The target is a DUF1795 domain-containing protein from the Mycobacterium simiae complex.

Target sequence: MNQNNKTDAPILLRPELLTFSPIKADAQHVLRIIIHTGNLGKFVFPVAPTQAKALSDTLLDYVGQVSEYDRQQLV

Starting binder: GKLPTVTIKFPPPNKKSAISPEEAKKKLEKFYEKAKKKLKKEGDDDLGFLFIFFKLIYALLKVLIAMGYPINIEEDDDDDKLTIIAYAP

This is the structural model for those sequences.
């Protein structure tokens, strides 16, 4: 099987404003992440609590990596 | 609803309006404690989710600080909305 697959590039958003709006829908908690772009309008990104926790953990890991890099660079 | 919202804005440079990272974290903590009191008054089945929500917001604030963004924090008069302002460096 030989065929050319197109690469699906991610859509570039240029966010001006992010809104984090926790709601309760159908007896379930949902965090709505609303991305206000300058170029493509508004996107709503619903997130379950387990996904929000996973995102938080990922961001904190990133913070640790950035802080270690900065410490290795003499100020 | 009874759950607060948080907005992050990315305006042009304005380093003079920035507060220290320590002040920013303190303001976010105060806002969380106020939101917690409000939920306890009206019921506490949402407190677990409130904690997860604010854990994410704290993580985002820490990322912005680590990336070198000058920060300010604004609350509305009703204490139901907080805005994190991440000024361009």
């Amino acid at each position: 099987m030989n065929q050319n697959n197109k690469t699906d590039a991610p859509i570039l958003l240029r966010p001006e404003l992010l809104t984090f709006s926790p709601i309760k829908a159908d007896a379930q908690h949902v965090l709505r992440i609303i991305i206000h772009t300058g170029n493509l309008g508004k996107f709503v990104f619903p997130v379950a609590p387990t996904q929000a926790k996973a995102l938080s953990d990922t961001l904190l890991d990133y913070v640790g990596q950035v802080s270690e890099y900065d410490r290795q660079q003499l100020v | 609803g009874k759950l607060p919202t948080v907005t992050i804005k990315f305006p042009p440079p304005n380093k003079k309006s920035a507060i220290s990272p320590e002040e920013a974290k303190k303001k976010l903590e105060k806002f969380y404690e106020k939101a917690k009191k409000k939920l306890k008054k009206e019921g506490d089945d949402d407190l677990g989710f409130l904690f997860i929500f604010f854990k994410l917001i704290y993580a985002l604030l820490k990322v912005l600080i680590a990336m070198g963004y000058p920060i300010n924090i604004e609350e509305d008069d009703d204490d139901d909305k907080l805005t994190i302002i991440a000024y361009a460096p």

All structures and effects described here come from comparing computer-predicted complexes, not from measurement.

## Variant 1

What does Pro4Ser + Phe49Trp + Leu56Phe do to the starting binder, the first parent sequence? Pro4 grazes the target, Phe49 nestles among target Pro22, His29, Val30, Leu31 and Pro49, and Leu56 meets target Leu55 and Ser56.

The variant ranks worse. Phe56 reaches more hydrophobic residues, but Trp49 loses target Val30, so the larger rings may fit less well.

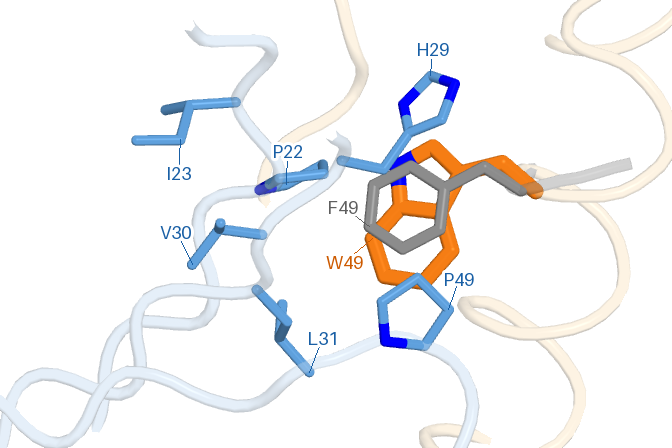
Phe49Trp near target Pro22, His29 and Leu31, with the old side chain gray, the new one orange and target residues blue. The close-ups each come from a single predicted structure, whose polar contacts are dashed; the text goes by what most predictions agree on, which may be fewer bonds.

## Variant 2

How does Asp46Glu + Ala59Lys fare? Asp46 forms a salt bridge with target Lys24 and a hydrogen bond with His29, while Ala59 lies against target Ser56, Leu59 and Leu60.

By the model, binding is far less likely, and no reliable arrangement emerges. A long, charged lysine may not fit the alanine's snug site, though Glu46 could contribute.

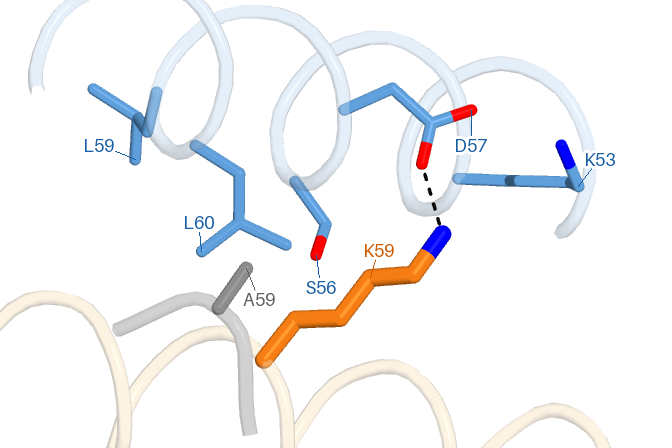
Ala59Lys beside target Ser56, Leu59 and Leu60.

## Variant 3

What comes of Phe53Val + Lys55Arg? Phe53 touches target Phe20, Pro22 and Leu31. Lys55 sits near target Lys53, hydrogen-bonds to Ser56 and pairs with Asp57.

This variant ranks better and becomes the parent sequence. Val53 gives up target Phe20, while Arg55 keeps the polar partners and adds target Leu60. Arginine's broader reach or relief of crowding at 53 could explain the gain.

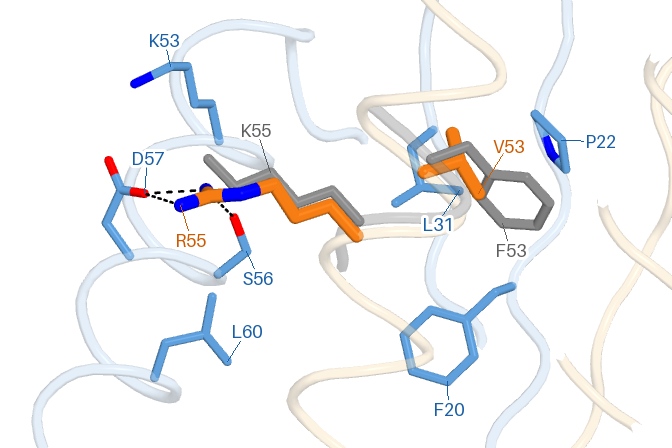
Lys55Arg and Phe53Val with target Pro22, Leu31, Asp57 and Leu60.

## Variant 4

What about Lys9Arg + Ile57Val + Val63Gln? On the target, Lys9 touches Leu17, Ile57 touches Phe20, and the binder's Val63 meets Leu59 and Val63.

The result ranks far worse. Arg9 and Val57 keep their partners, but Gln63 trades target Leu59 for Tyr62. A polar amide may suit this hydrophobic patch poorly.

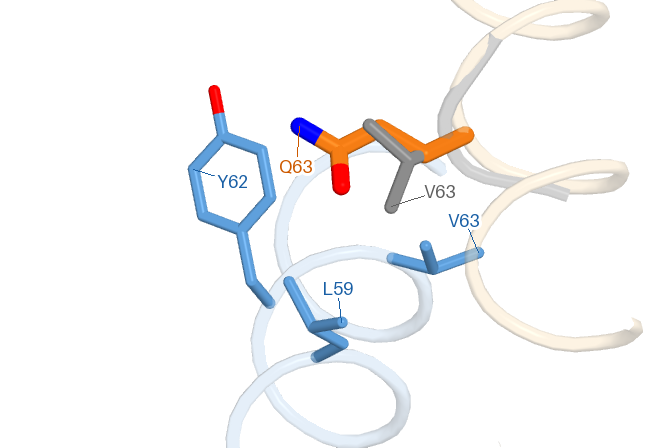
Val63Gln facing target Leu59, Tyr62 and Val63.

## Variant 5

Where does Phe49Leu + Leu60Ile lead? Phe49 fills the pocket around target Pro22 and Leu31, and binder Leu60 touches target Phe20 and Leu59.

The model finds binding far less likely. Leu49 retains only target His29 and Pro49, and Ile60 loses target Leu59. Leucine probably leaves the pocket underfilled.

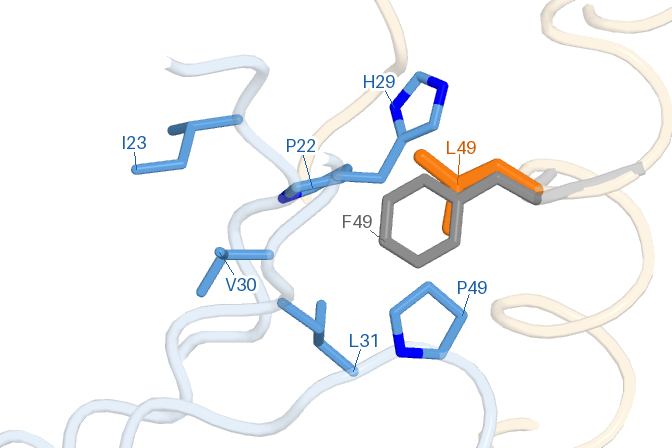
Phe49Leu amid target Pro22, His29, Leu31 and Pro49.

## Variant 6

Does Thr7Ser + Ile52Val matter? Thr7 touches target Leu17 and hydrogen-bonds to Thr19, while Ile52 rests against target Pro49, Ala52 and Lys53.

It ranks about the same, and the parent sequence stays. Ser7 loses Leu17 but keeps the hydrogen bond, and Val52 keeps its partners, suggesting that both methyl groups are dispensable.

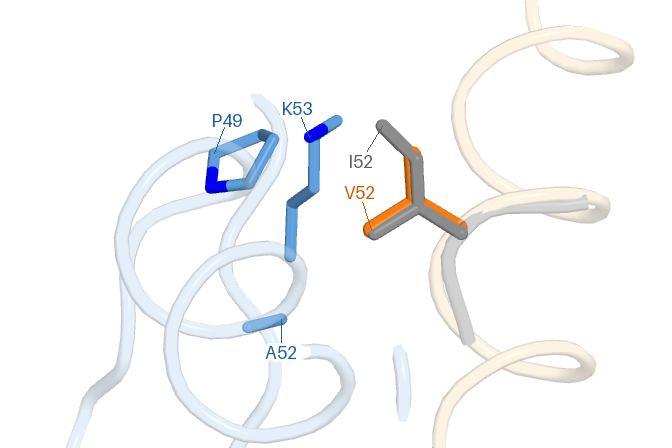
Ile52Val next to target Pro49, Ala52 and Lys53.

## Variant 7

What is the effect of Phe49Trp + Val63Ile? Phe49 occupies its pocket, and binder Val63 contacts target Leu59 and Val63.

The pair ranks worse. Trp49 adds target Ala52 and Ile63 adds target Tyr62, although binder Ala59 loses target Ser56. Extra bulk may shift the binder helix, but the contacts give no clear explanation.

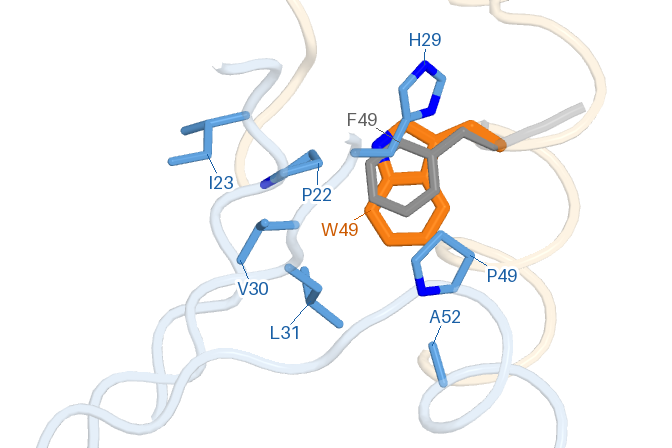
Phe49Trp with target Pro22, Leu31 and Ala52.

## Variant 8

And Pro4Ser + Ala59Gly? Pro4 only brushes target Phe20 and Pro22, whereas Ala59 tucks against target Ser56, Leu59 and Leu60.

This design is less likely to bind, by the model. Ser4 remains peripheral, and Gly59 makes only faint contact. Losing the methyl group probably leaves a gap, and glycine tends to destabilize helices.

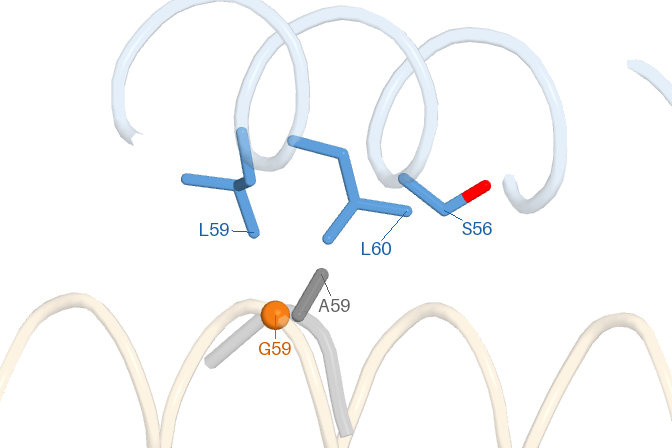
Ala59Gly opposite target Ser56, Leu59 and Leu60.

## Variant 9

How does Arg55Met + Leu56Phe + Val63Asn compare? Arg55 pairs with target Asp57, Leu56 touches target Phe20, Leu55 and Ser56, and binder Val63 meets target Leu59 and Val63.

It ranks far worse. Phe56 gains hydrophobic neighbors and Asn63 hydrogen-bonds to the backbone of target Leu59, but Met55 cannot form the salt bridge. That loss and a polar group at 63 are plausible causes.

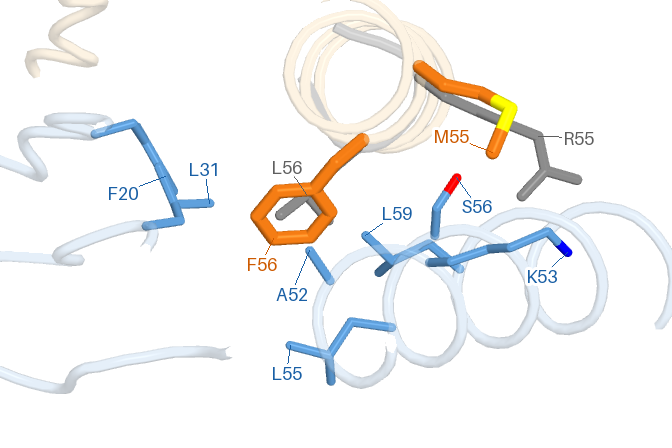
Leu56Phe and Arg55Met near target Phe20, Leu31 and Ser56.

## Variant 10

What follows from Ile8Ser + Ile57Trp + Ala59Gly? Both isoleucines touch target Phe20, Ile8 also shares a backbone hydrogen bond with target Leu18, and Ala59 faces the target helix.

Predicted binding is far less likely, and the model cannot place the binder with confidence. Serine and glycine remove hydrophobic surface while tryptophan may crowd Phe20, so any of them could be responsible.

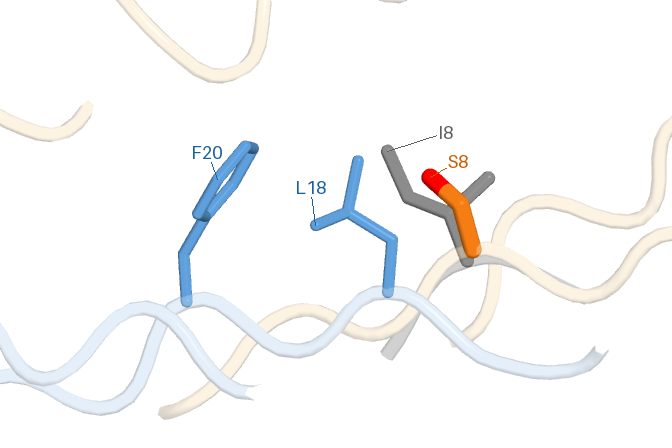
Ile8Ser beside target Leu18 and Phe20.

## Variant 11

What happens with Asp46Ser + Leu60Val + Ala66Lys? Asp46 engages target Lys24 and His29, binder Leu60 touches target Phe20 and Leu59, and Ala66 has no lasting contact.

The model rates this variant more likely to bind, making it the new parent sequence. Ser46 keeps the His29 hydrogen bond without the salt bridge, Val60 only skims the target, and Lys66 reaches target Val63. That added contact may help, but no substitution can be credited alone.

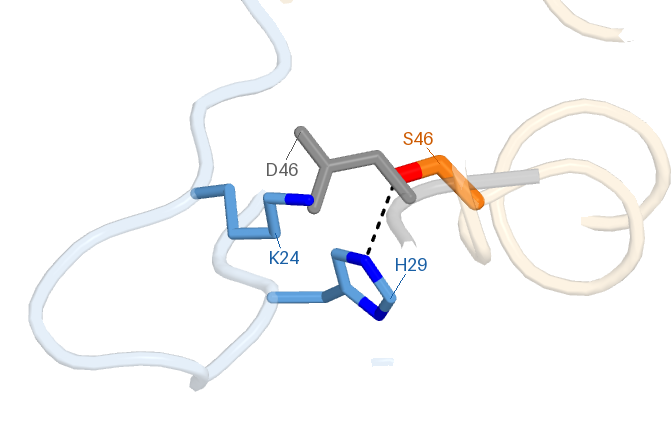
Asp46Ser near target Lys24 and His29.

## Variant 12

How does the binder respond to Arg55Asn + Val60His? Arg55 now forms salt bridges with target Asp57 and Asp70, and Val60 lightly touches target Phe20 and Leu59.

The variant ranks worse. His60 makes fuller contact, but Asn55 retains only a backbone hydrogen bond to target Ser56. As with methionine, losing the positive charge probably costs something.

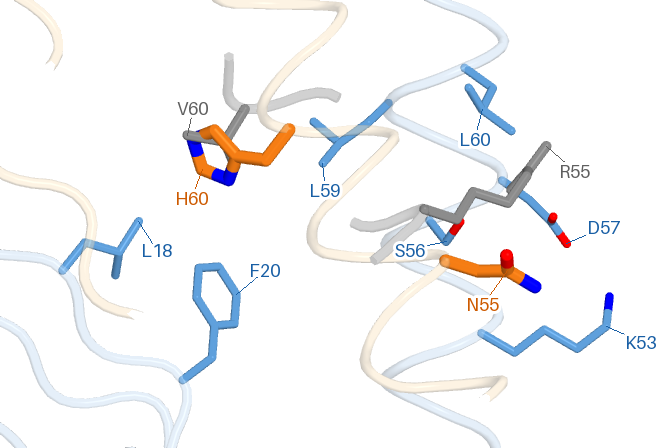
Arg55Asn and Val60His with target Phe20, Asp57 and Leu59.

## Variant 13

What does Lys25Val + Tyr58Lys + Asp77Glu change? None of these binder residues has a persistent target contact.

The ranking is essentially unchanged, so the parent sequence remains. The replacements also stay clear of the target, which probably explains the tolerance.

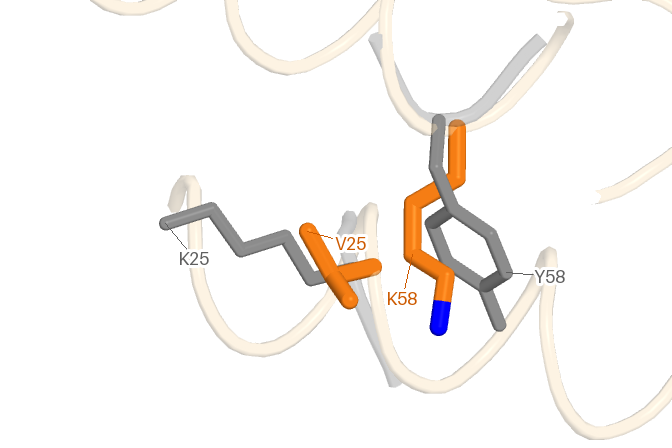
Tyr58Lys and Lys25Val, with no target residue close enough to draw.

## Variant 14

How does Ile8Phe + Phe10Pro + Asp45Leu turn out? Ile8 touches target Leu18 and Phe20, Phe10 shares a backbone hydrogen bond with target Glu16, and Asp45 grazes target His29.

It is far less likely to bind, by the model. Phe8 keeps its partners and Leu45 reaches target Lys24, but the bond to Glu16 disappears. Proline has no backbone NH and may disrupt the end of the strand pairing.

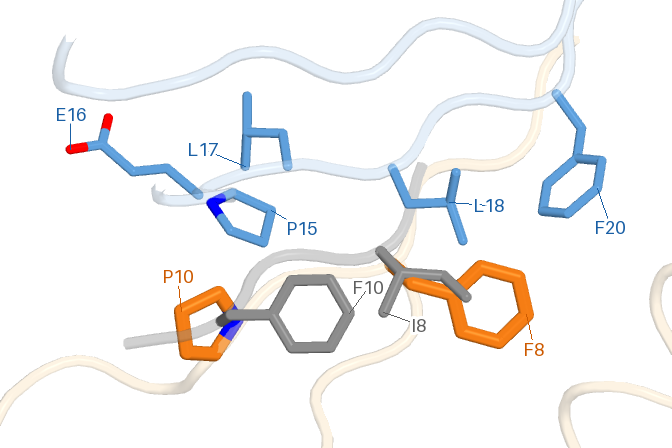
Ile8Phe and Phe10Pro along target Glu16, Leu18 and Phe20.

## Variant 15

What results from Leu3Ala + Ile8Leu + Phe49Met? Leu3 touches target Pro22 and Ile23, Ile8 lies against target Leu18 and Phe20, and Phe49 sits in its pocket.

This one ranks far worse. Ala3 loses Ile23, Leu8 keeps only its backbone bond, and Met49 loses target Pro22. Binder Ser46 also leaves target His29, suggesting that the interface loosens in several places.

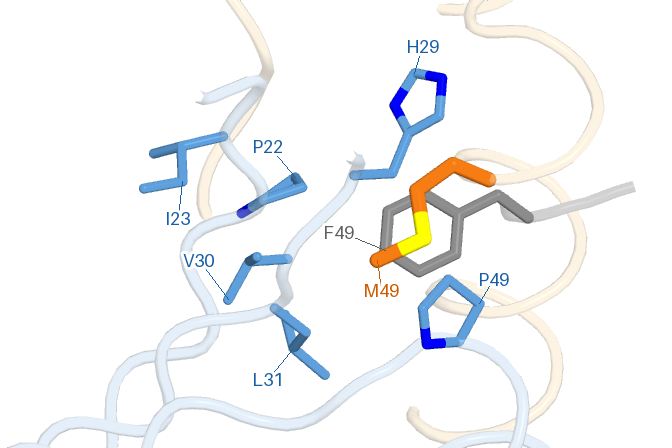
Phe49Met among target Pro22, His29 and Leu31.

## Variant 16

What about Ile8Val + Asp44Glu + Phe49Leu? Ile8 covers target Leu18 and Phe20, Asp44 pairs with target Lys24, and Phe49 spans target Pro22 to Pro49 across the pocket.

Binding becomes far less likely, by the model. Val8 keeps just its backbone bond, Glu44 loses the salt bridge, and Leu49 touches only target Pro22 and His29. The smaller hydrophobic side chains probably fall short.

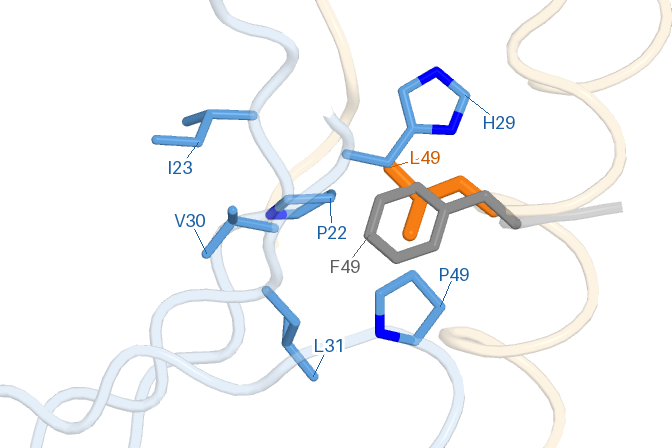
Phe49Leu with target Pro22, His29, Val30 and Leu31.

## Variant 17

What does Phe10Met + Ala59Gly + Val63Pro do? Phe10 bonds to the backbone of target Glu16, Ala59 meets target Ser56, Leu59 and Leu60, and binder Val63 touches target Leu59, Tyr62 and Val63.

The design ranks far worse. Met10 loses the hydrogen bond, Gly59 hardly reaches the target, and Pro63 retains only target Val63. Glycine and proline a turn apart probably disturb the binder helix.

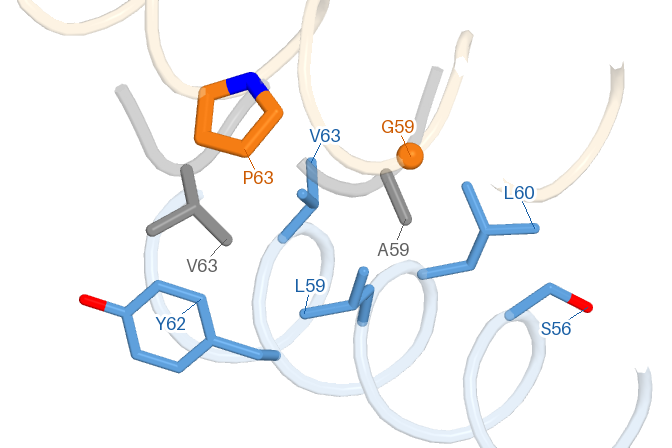
Ala59Gly and Val63Pro facing target Leu59, Leu60 and Tyr62.

## The best design

Variant 11 is the best overall, carrying Asp46Ser + Phe53Val + Lys55Arg + Leu60Val + Ala66Lys. It ranks far better than the starting binder, and its interface is predicted with confidence.

Final binder: GKLPTVTIKFPPPNKKSAISPEEAKKKLEKFYEKAKKKLKKEGDDSLGFLFIVFRLIYAVLKVLIKMGYPINIEEDDDDDKLTIIAYAP

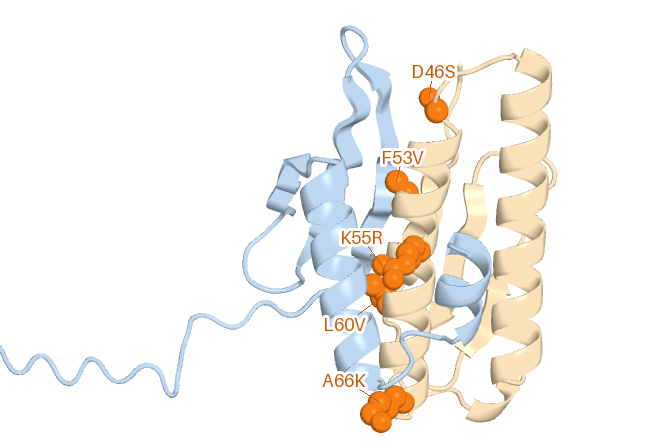
The final complex, with the target pale blue, the binder pale orange and side chains that differ from the start as orange spheres.

## What this target wants

The predictions favor a binder strand, around positions 6 to 10, that pairs with the backbone of target Glu16, Leu18 and Phe20. Isoleucine at 8 supplies hydrophobic contact, and a hydroxyl at 7 reaches target Thr19.

On the binder helix, they favor phenylalanine at 49 for the pocket around target Pro22 and Leu31, and arginine at 55 for target Asp57 and Asp70. Modest hydrophobic side chains suit the rest: valine at 53, leucine at 56, isoleucine at 57, alanine at 59 and valine at 63. Ser46, Val60 and Lys66 are favored as a group, while positions 7, 25, 52, 58 and 77 tolerate the substitutions tried.

The predictions argue against replacing Ile8 or Phe49, removing the charge at 55, using glycine or lysine at 59, placing polar residues at 63, and putting proline at 10 or 63. Extra contacts from bulkier side chains do not ensure a better rank. Because every variant combines substitutions, these single-position preferences remain inferences.